# Side-chain changes in a minibinder for a bacterial tRNA deaminase

The starting design is a 94-residue minibinder that rests its first and fourth helices against a largely helical patch of a bacterial tRNA-specific adenosine deaminase.

Target sequence: MKEKIVKNHEYYMRLALKEAEKARMIDEVPVGAVIVQDGKVIARAHNLKEKNKQAYAHAEFLAIQKASKKLGTWCLDDCDLYVTLEPCMMCTGAIILSRVRNLYYGTKDPKGGAVDSLIQIKQISHLNHHPAVVSEILQPECSRILTDFFREKRKRPKRDPASFRKSAMLKETADTENKNDQNT

Starting design: GPTFEEQYAALMRALADFIEAVEGGESLRDPRRALRRAIRQLLRSDNASGDTKALLRRALANVDDDDEDVIQEVIDDLLDAIEGLDERLAEMAQ

Structure prediction before any mutation:
């Protein structure tokens, strides 16, 4: 019984992790989010800050926008949000304002998280809405994708802003595709 | 022909380009061509497991479908295939 409930949250968090992988592949901080209504995924998003040139283009914020557009309403009080990283202050505000029913997140963000880290929203009384919060769903996987991303990025020379992809590193391992095709 | 690492990297690059084109609302013609090439190379090789090849075949069968849900399924299948290729590369490095 308990394992089946965790398995259900794990299912949706794995979908959020797939979104995070899309962000990683395009050299974005790998955070992913999905919104679920009545067991159906109605929105998926991942971090797009660099691509969109928008500081607020966070996975959960974009997912909320998509869900609201799909449902034709600002109110998401029958929706559950799964996100791989604890929301920041802006996204926590968006979650509260959109009245998300349940917030499920993977790993804490000690430096920027505004649910259980820098701010603990359950300690703030008189909010118009308090989502139910469950943390640490697939926590090792959600943590690993982030730590691997930042460790890898820390090893590289600083790139100019126009060099948005990590294609040079991937090309070094894969560039023989073009050479082999030409060679034969 | 290309090594396994080269085949893996070609798929990774093709998928990244496809994802970017989908999200940017750009033409999918060139990214789809790169995906088909990369997938077919892996299918013809001995480098991918049977389970990984099943994912690659399903993605190939659906790669030209314009339906938004099917495009998402192709991306998900290719991400799962990459996980299988990662495991195989780790085993072969032993």
């Amino acid at each position: 019984m308990k394992e089946k409930i965790v398995k259900n949250h794990e299912y949706y968090m794995r979908l959020a992790l797939k979104e995070a992988e899309k962000a990683r592949m395009i050299d974005e901080v790998p955070v992913g989010a999905v919104i679920v209504q009545d067991g159906k995924v109605i929105a998926r998003a991942h971090n797009l800050k660099e691509k969109n040139k928008q500081a607020y283009a966070h996975a959960e914020f974009l997912a909320i926008q998509k869900a609201s557009k799909k449902l034709g309403t600002w109110c998401l009080d029958d929706c559950d949000l799964y996100v791989t990283l604890e929301p920041c202050m802006m996204c926590t505000g968006a979650i509260i304002l959109s009245r998300v029913r349940n917030l499920y997140y993977g790993t804490k963000d000690p430096k920027g998280g505004a649910v259980d880290s820098l701010i603990q929203i359950k300690q703030i009384s008189h909010l118009n809405h308090h989502p139910a919060v469950v943390s640490e769903i697939l926590q090792p996987e959600c943590s690993r994708i982030l730590t691997d991303f930042f460790r890898e990025k820390r090893k590289r020379p600083k790139r100019d802003p126009a060099s948005f992809r990590k294609s040079a590193m991937l090309k070094e391992t894969a560039d023989t595709e073009n050479k082999n095709d030409q060679n034969t | 022909g290309p090594t396994f690492e080269e085949q893996y990297a070609a798929l990774m690059r093709a998928l990244a380009d496809f994802i970017e084109a989908v999200e940017g609302g750009e033409s999918l013609r060139d990214p789809r061509r790169a995906l088909r090439r990369a997938i077919r190379q892996l299918l013809r090789s001995d480098n991918a497991s049977g389970d990984t090849k099943a994912l690659l075949r399903r993605a190939l069968a659906n790669v030209d479908d314009d339906d938004e849900d099917v495009i998402q399924e192709v991306i998900d299948d290719l991400l799962d295939a990459i996980e299988g290729l990662d495991e195989r590369l780790a085993e072969m490095a032993q």

Binder helix 1 gathers M12, L15, A16 and I19 around target M25, while helix 4 faces target K18, E21, K22 and R44. All structures here are computed, and the effect of each change is inferred from those predictions rather than measured. Each design is built from, and compared with, the best so far, called the incumbent.

## 1. A9D and Q72N

Binder A9 grazes target L170 and T173, and Q72 hydrogen-bonds to target K22. Will the target be bound less tightly after A9D and Q72N?

No, it is predicted to be bound far more tightly, and this design becomes the incumbent. D9 forms a salt bridge with target R165, while N72 keeps the hydrogen bond and meets target R44. The binder shifts, and its E23 loses a hydrogen bond to target H46. The new charge pair plausibly helps, but the changes share the credit.

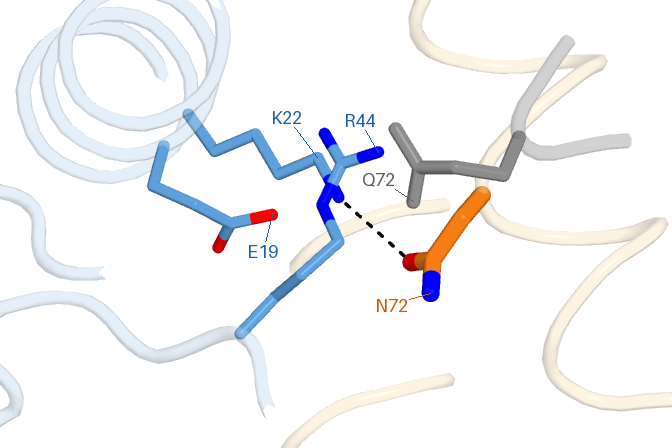
Q72N beside target E19, K22 and R44, with the old side chain gray, the new one orange and target residues blue. Throughout, dashed lines are the polar contacts of just the one model drawn; only those that persist from model to model count as bonds in the text.

## 2. L79H

Binder L79 lies against target K18 and E21. Is L79H positive, negative or null for predicted affinity?

Strongly negative, most likely. H79 hydrogen-bonds to target E21 but leaves K18. Leucine probably covers the carbon stems of these charged side chains better than a polar ring does.

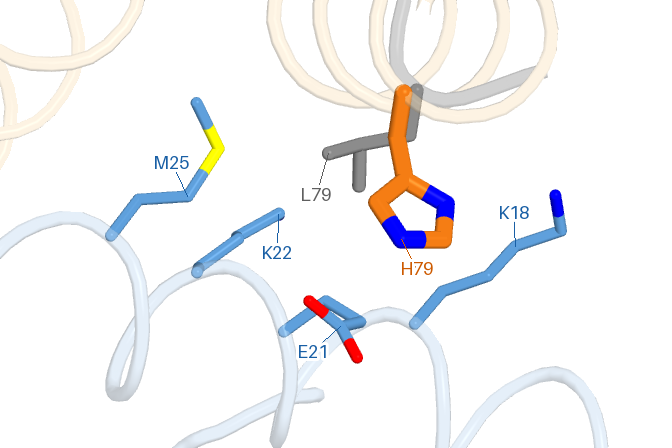
L79H among target K18, E21, K22 and M25.

## 3. D9A and E26L

Binder D9 pairs with target R165, and E26, in a loop, brushes target K51. Are D9A and E26L harmful or helpful?

Harmful, according to the prediction. Neither new residue keeps a steady hold on the target. The missing salt bridge is the likelier cause, though E26L may contribute.

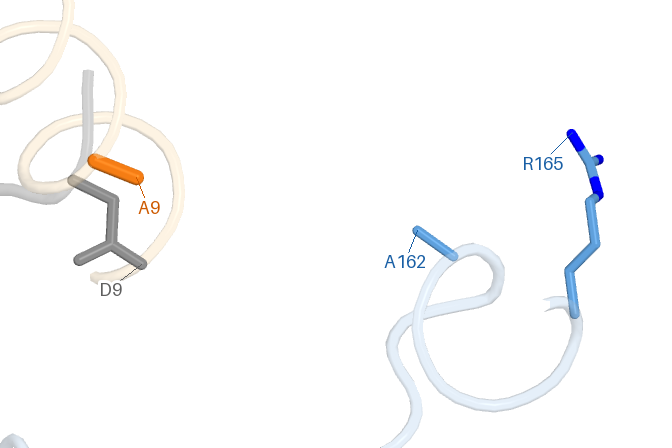
D9A near target A162 and R165.

## 4. M12F and L15Q

Binder M12 and L15 both rest on target M25, and M12 also reaches target P161. Will M12F and L15Q loosen binding?

Yes, predicted binding is far weaker, and the binder cannot be placed with confidence. A rigid ring may crowd this hydrophobic cluster, or a polar amide may weaken it; the two effects cannot be separated.

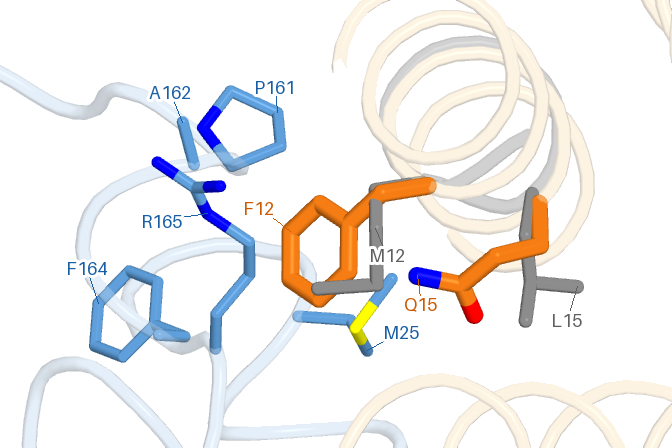
M12F and L15Q laid onto the incumbent's pose, with target M25, P161, A162, F164 and R165.

## 5. D17W

Binder D17 only skims target R159. Does D17W rate as positive, negative or null for affinity?

Negative, the model suggests. W17 finds no lasting partner, and the binder sits differently. So faint an original contact does little to explain the decline.

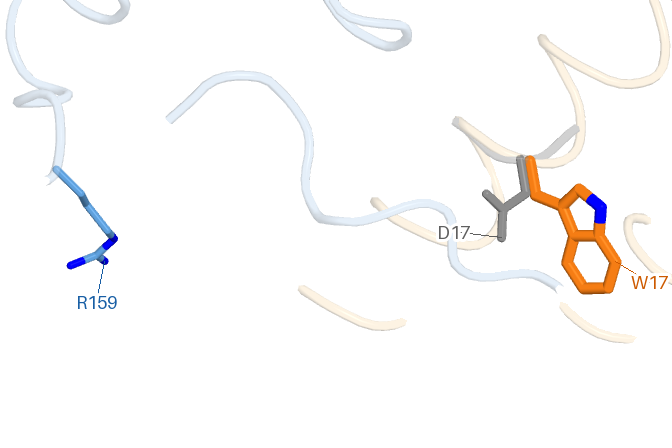
D17W near target R159.

## 6. D9L and N72E

Binder D9 bridges to target R165, while N72 hydrogen-bonds to target K22 and leans on R44. Do D9L and N72E hurt or help?

They hurt predicted binding greatly. L9 merely grazes target D160, and E72 pairs with target K22 but comes close to the negative E19. The binder moves, gaining a hydrogen bond from E23 to target H46 and a salt bridge from D76 to target K22. The lost arginine pairing and the charge repulsion probably outweigh those gains.

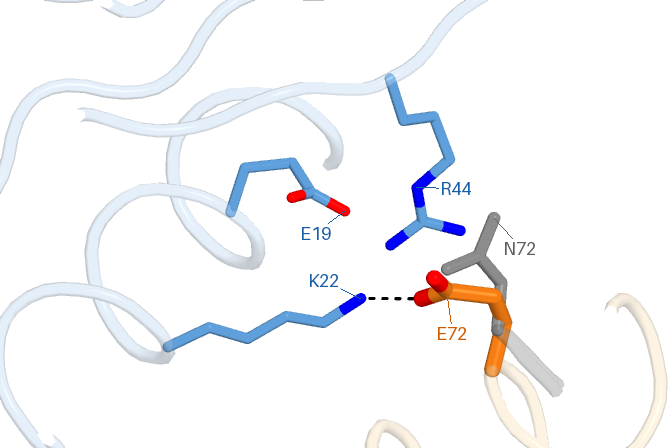
N72E with target E19, K22 and R44.

## 7. E23L and D76Y

Binder E23 nestles against target H46, L48 and K51, and D76 forms a salt bridge with target R44. Will the target be held less tightly after E23L and D76Y?

Yes, far less tightly in the prediction, which yields no reliable arrangement of the complex. Removing two acids that face basic residues is a plausible cause, as is the bulk of tyrosine.

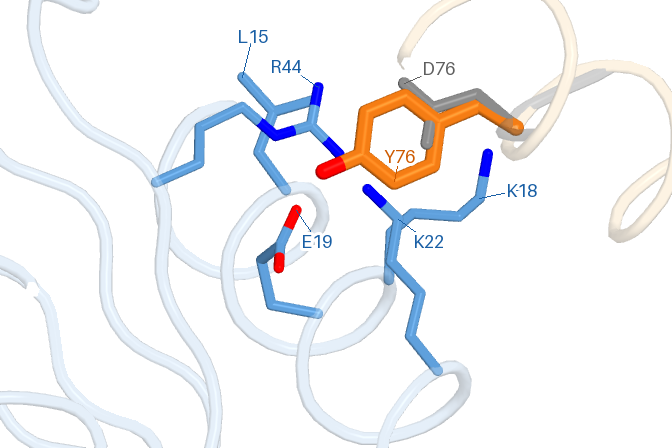
D76Y laid onto the incumbent's pose, with target L15, K18, E19, K22 and R44.

## 8. E83A

Binder E83, on helix 4, forms a salt bridge with target K166. Is E83A positive, negative or null for computed affinity?

Null, most likely, so the incumbent stays. A83 has no consistent target contact. The bridge seems dispensable, perhaps because water competes well for charges at the edge of an interface.

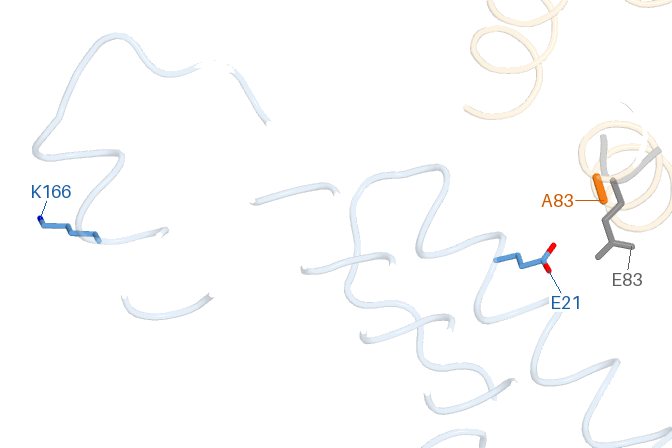
E83A near target E21 and K166.

## 9. E23D

Binder E23, on helix 1, touches target H46, L48 and K51. Is E23D harmful or helpful?

Helpful, by the prediction, and this design is the new incumbent. D23 gives up target K51 but stays against H46 and L48 and hydrogen-bonds to the histidine. The shorter side chain probably positions the same carboxylate better for that bond.

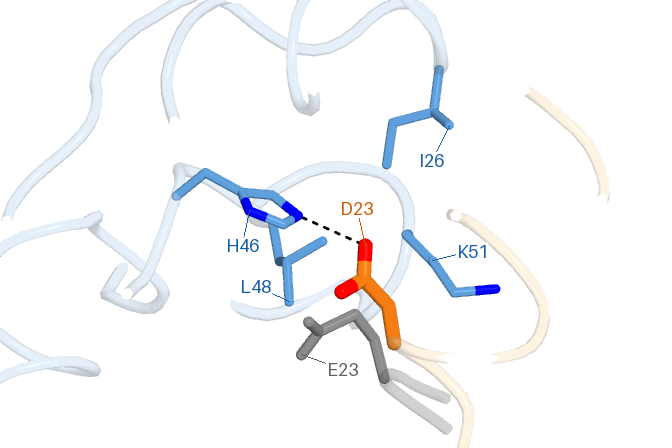
E23D among target I26, H46, L48 and K51.

## 10. D9Q and D23N

Binder D9 pairs with target R165, while D23 bonds to target H46 and touches L48. Will binding be weaker after D9Q and D23N?

Yes, it is expected to be far weaker, and no trustworthy placement emerges. Amides can make hydrogen bonds but carry no charge, which suggests that negative charge matters at one or both positions.

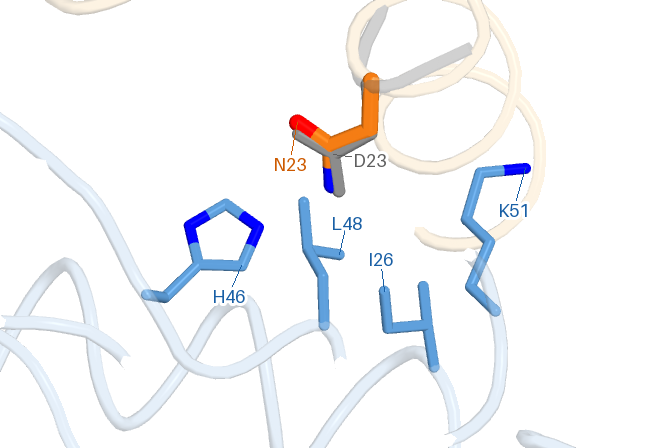
D23N laid onto the incumbent's pose, with target I26, H46, L48 and K51.

## 11. Y8W and D80H

Binder Y8 brushes target K166 and S167, and D80 bridges to target K18. Are Y8W and D80H positive, negative or null for affinity?

Strongly negative, as modelled. W8 settles against target R156, H80 holds nothing steadily, and the shifted binder no longer rests D23 on target H46. The lost salt bridge, the larger ring or both may draw the binder out of position.

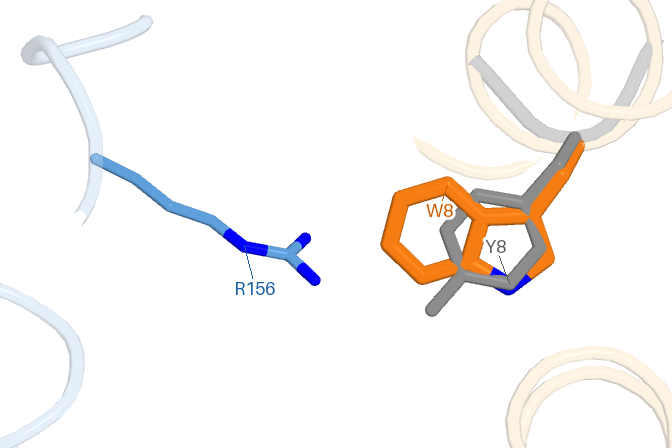
Y8W beside target R156, with the incumbent laid onto the new pose.

## 12. Y8Q and A16V

Binder Y8 lightly touches target K166 and S167, while A16 sits against target M25 and P161. Are Y8Q and A16V harmful or helpful?

Very harmful to predicted binding. Q8 has no regular partner, V16 retains only target M25, and D23 again loses its packing against target H46. Branched valine may be too large here, although losing tyrosine could also matter.

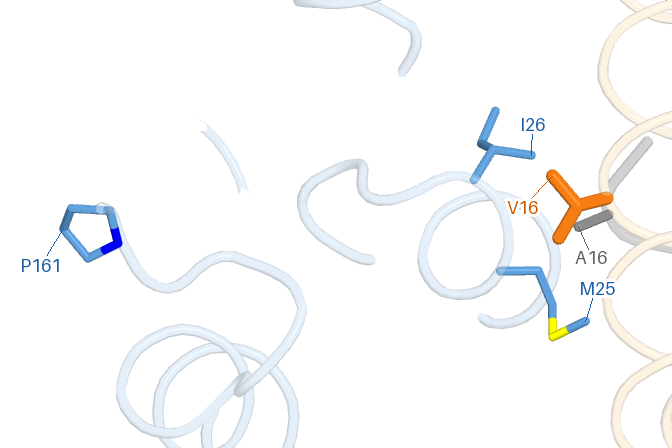
A16V with target M25, I26 and P161.

## 13. N72E and D86S

Binder N72 contacts target K22 and R44, and D86 rests on target K166. Will N72E and D86S weaken the grip on the target?

Yes, the predicted grip is much weaker. E72 again pairs with target K22 close to the like-charged E19, while S86 loses steady contact. The binder shifts, and D23 no longer lies against target H46. Both designs containing E72 fare badly, which points to repulsion, though neither isolates it.

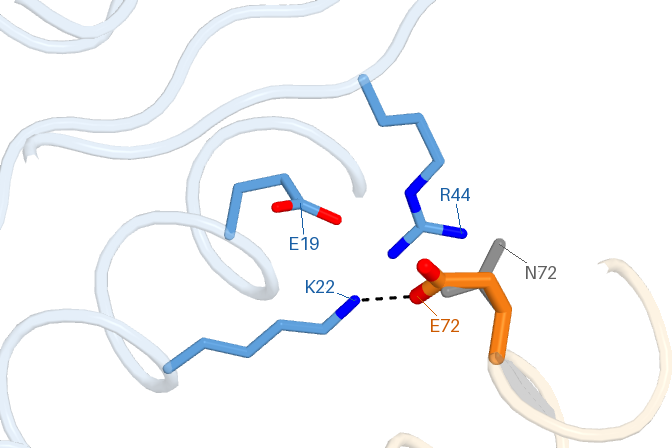
N72E with target E19, K22 and R44, the incumbent laid onto the new pose.

## 14. D23L

Binder D23 hydrogen-bonds to target H46 and lies against L48. Is D23L positive, negative or null for modelled affinity?

Strongly negative, most likely. L23 fits against target H46, L48 and K51, and binder E5 gains a salt bridge with target R165. Leucine's side chain offers neither charge nor a hydrogen bond, so filling this space appears to be insufficient.

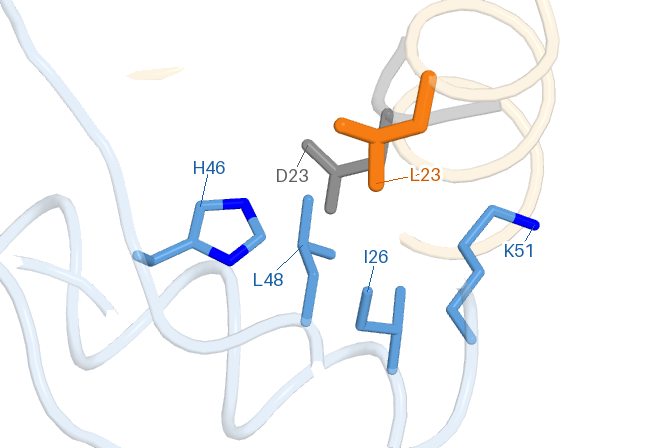
D23L among target I26, H46, L48 and K51.

## 15. I75E

Binder I75, on helix 4, leans on target K22. Does I75E hurt or help?

It helps, the prediction says, and this design becomes the incumbent. E75 stays against target K22 and adds a salt bridge, and binder L79 now reaches that lysine too. Glutamate probably suits both parts of lysine, its carbon stem and its charged tip.

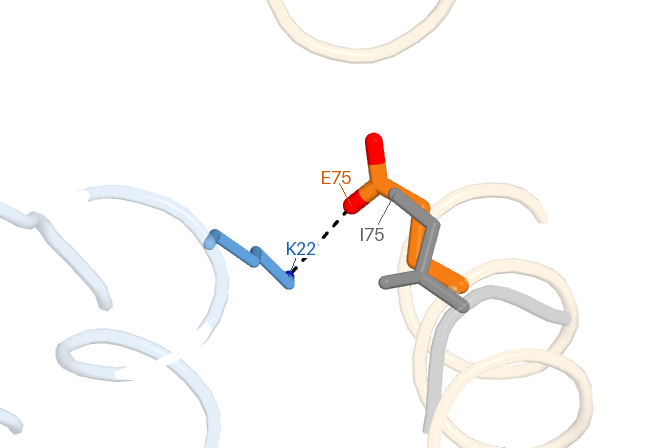
I75E beside target K22.

## 16. D17N and D86G

Binder D17 has no steady partner, while D86 lies against target K166 and S167, hydrogen-bonding to their backbone and to the serine side chain. Will the target be bound less tightly after D17N and D86G?

No, about equally tightly as computed, and the incumbent stays. Neither new residue engages the target consistently. The lost bonds seem to count for little, and the contacts do not explain why.

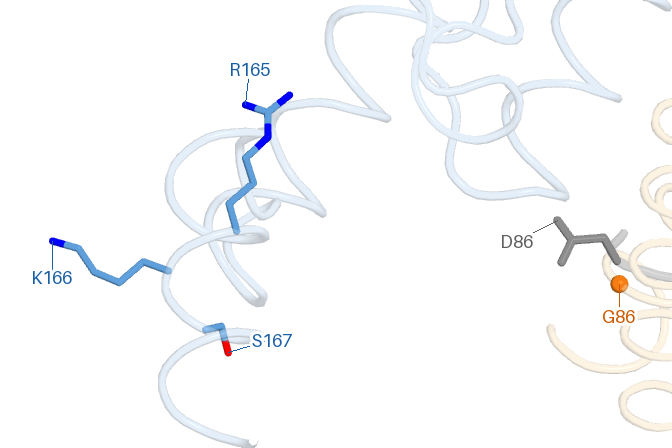
D86G near target R165, K166 and S167.

## The resulting design

Design 15 is the best overall. It carries A9D, E23D, Q72N and I75E, has a confidently modelled interface, and is predicted to bind far better than the start.

Final sequence: GPTFEEQYDALMRALADFIEAVDGGESLRDPRRALRRAIRQLLRSDNASGDTKALLRRALANVDDDDEDVINEVEDDLLDAIEGLDERLAEMAQ

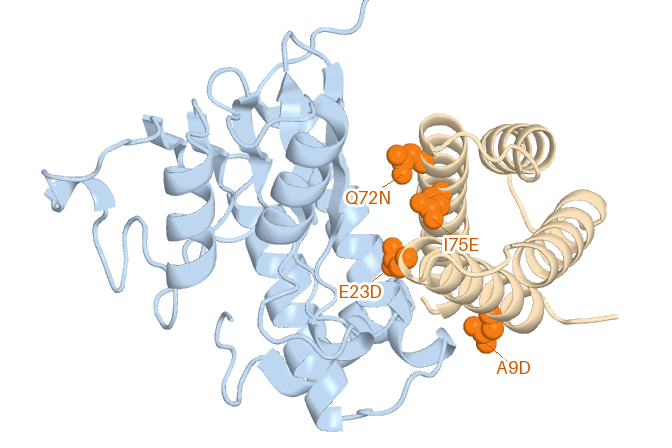
The whole complex, with the target pale blue, the binder pale orange and the side chains that differ from the start as orange spheres.

## What does this target want from a binder?

The predictions favor a hydrophobic center bordered by well-placed acids. On binder helix 1, M12, L15, A16 and I19 surround target M25, flanked by D9 at target R165 and D23 at target H46. At position 23, aspartate does better than glutamate and far better than leucine.

On helix 4, they favor glutamate over isoleucine at 75, facing target K22, and leucine over histidine at 79. Binder D76 and D80 pair with target R44 and K18, and neutral N72 avoids placing an acid beside target E19. Support for these last three, for D9 and for the hydrophobic center comes only from paired changes.

The predictions discourage adding bulk or polarity around target M25, removing the acids at binder positions 9, 23, 76 and 80, and placing glutamate at 72 or tryptophan at 17. Both designs that replace binder Y8 also fare badly, though each carries another change. Binder positions 83 and 86 appear tolerant, so a bond seen in a model does not always add to predicted affinity.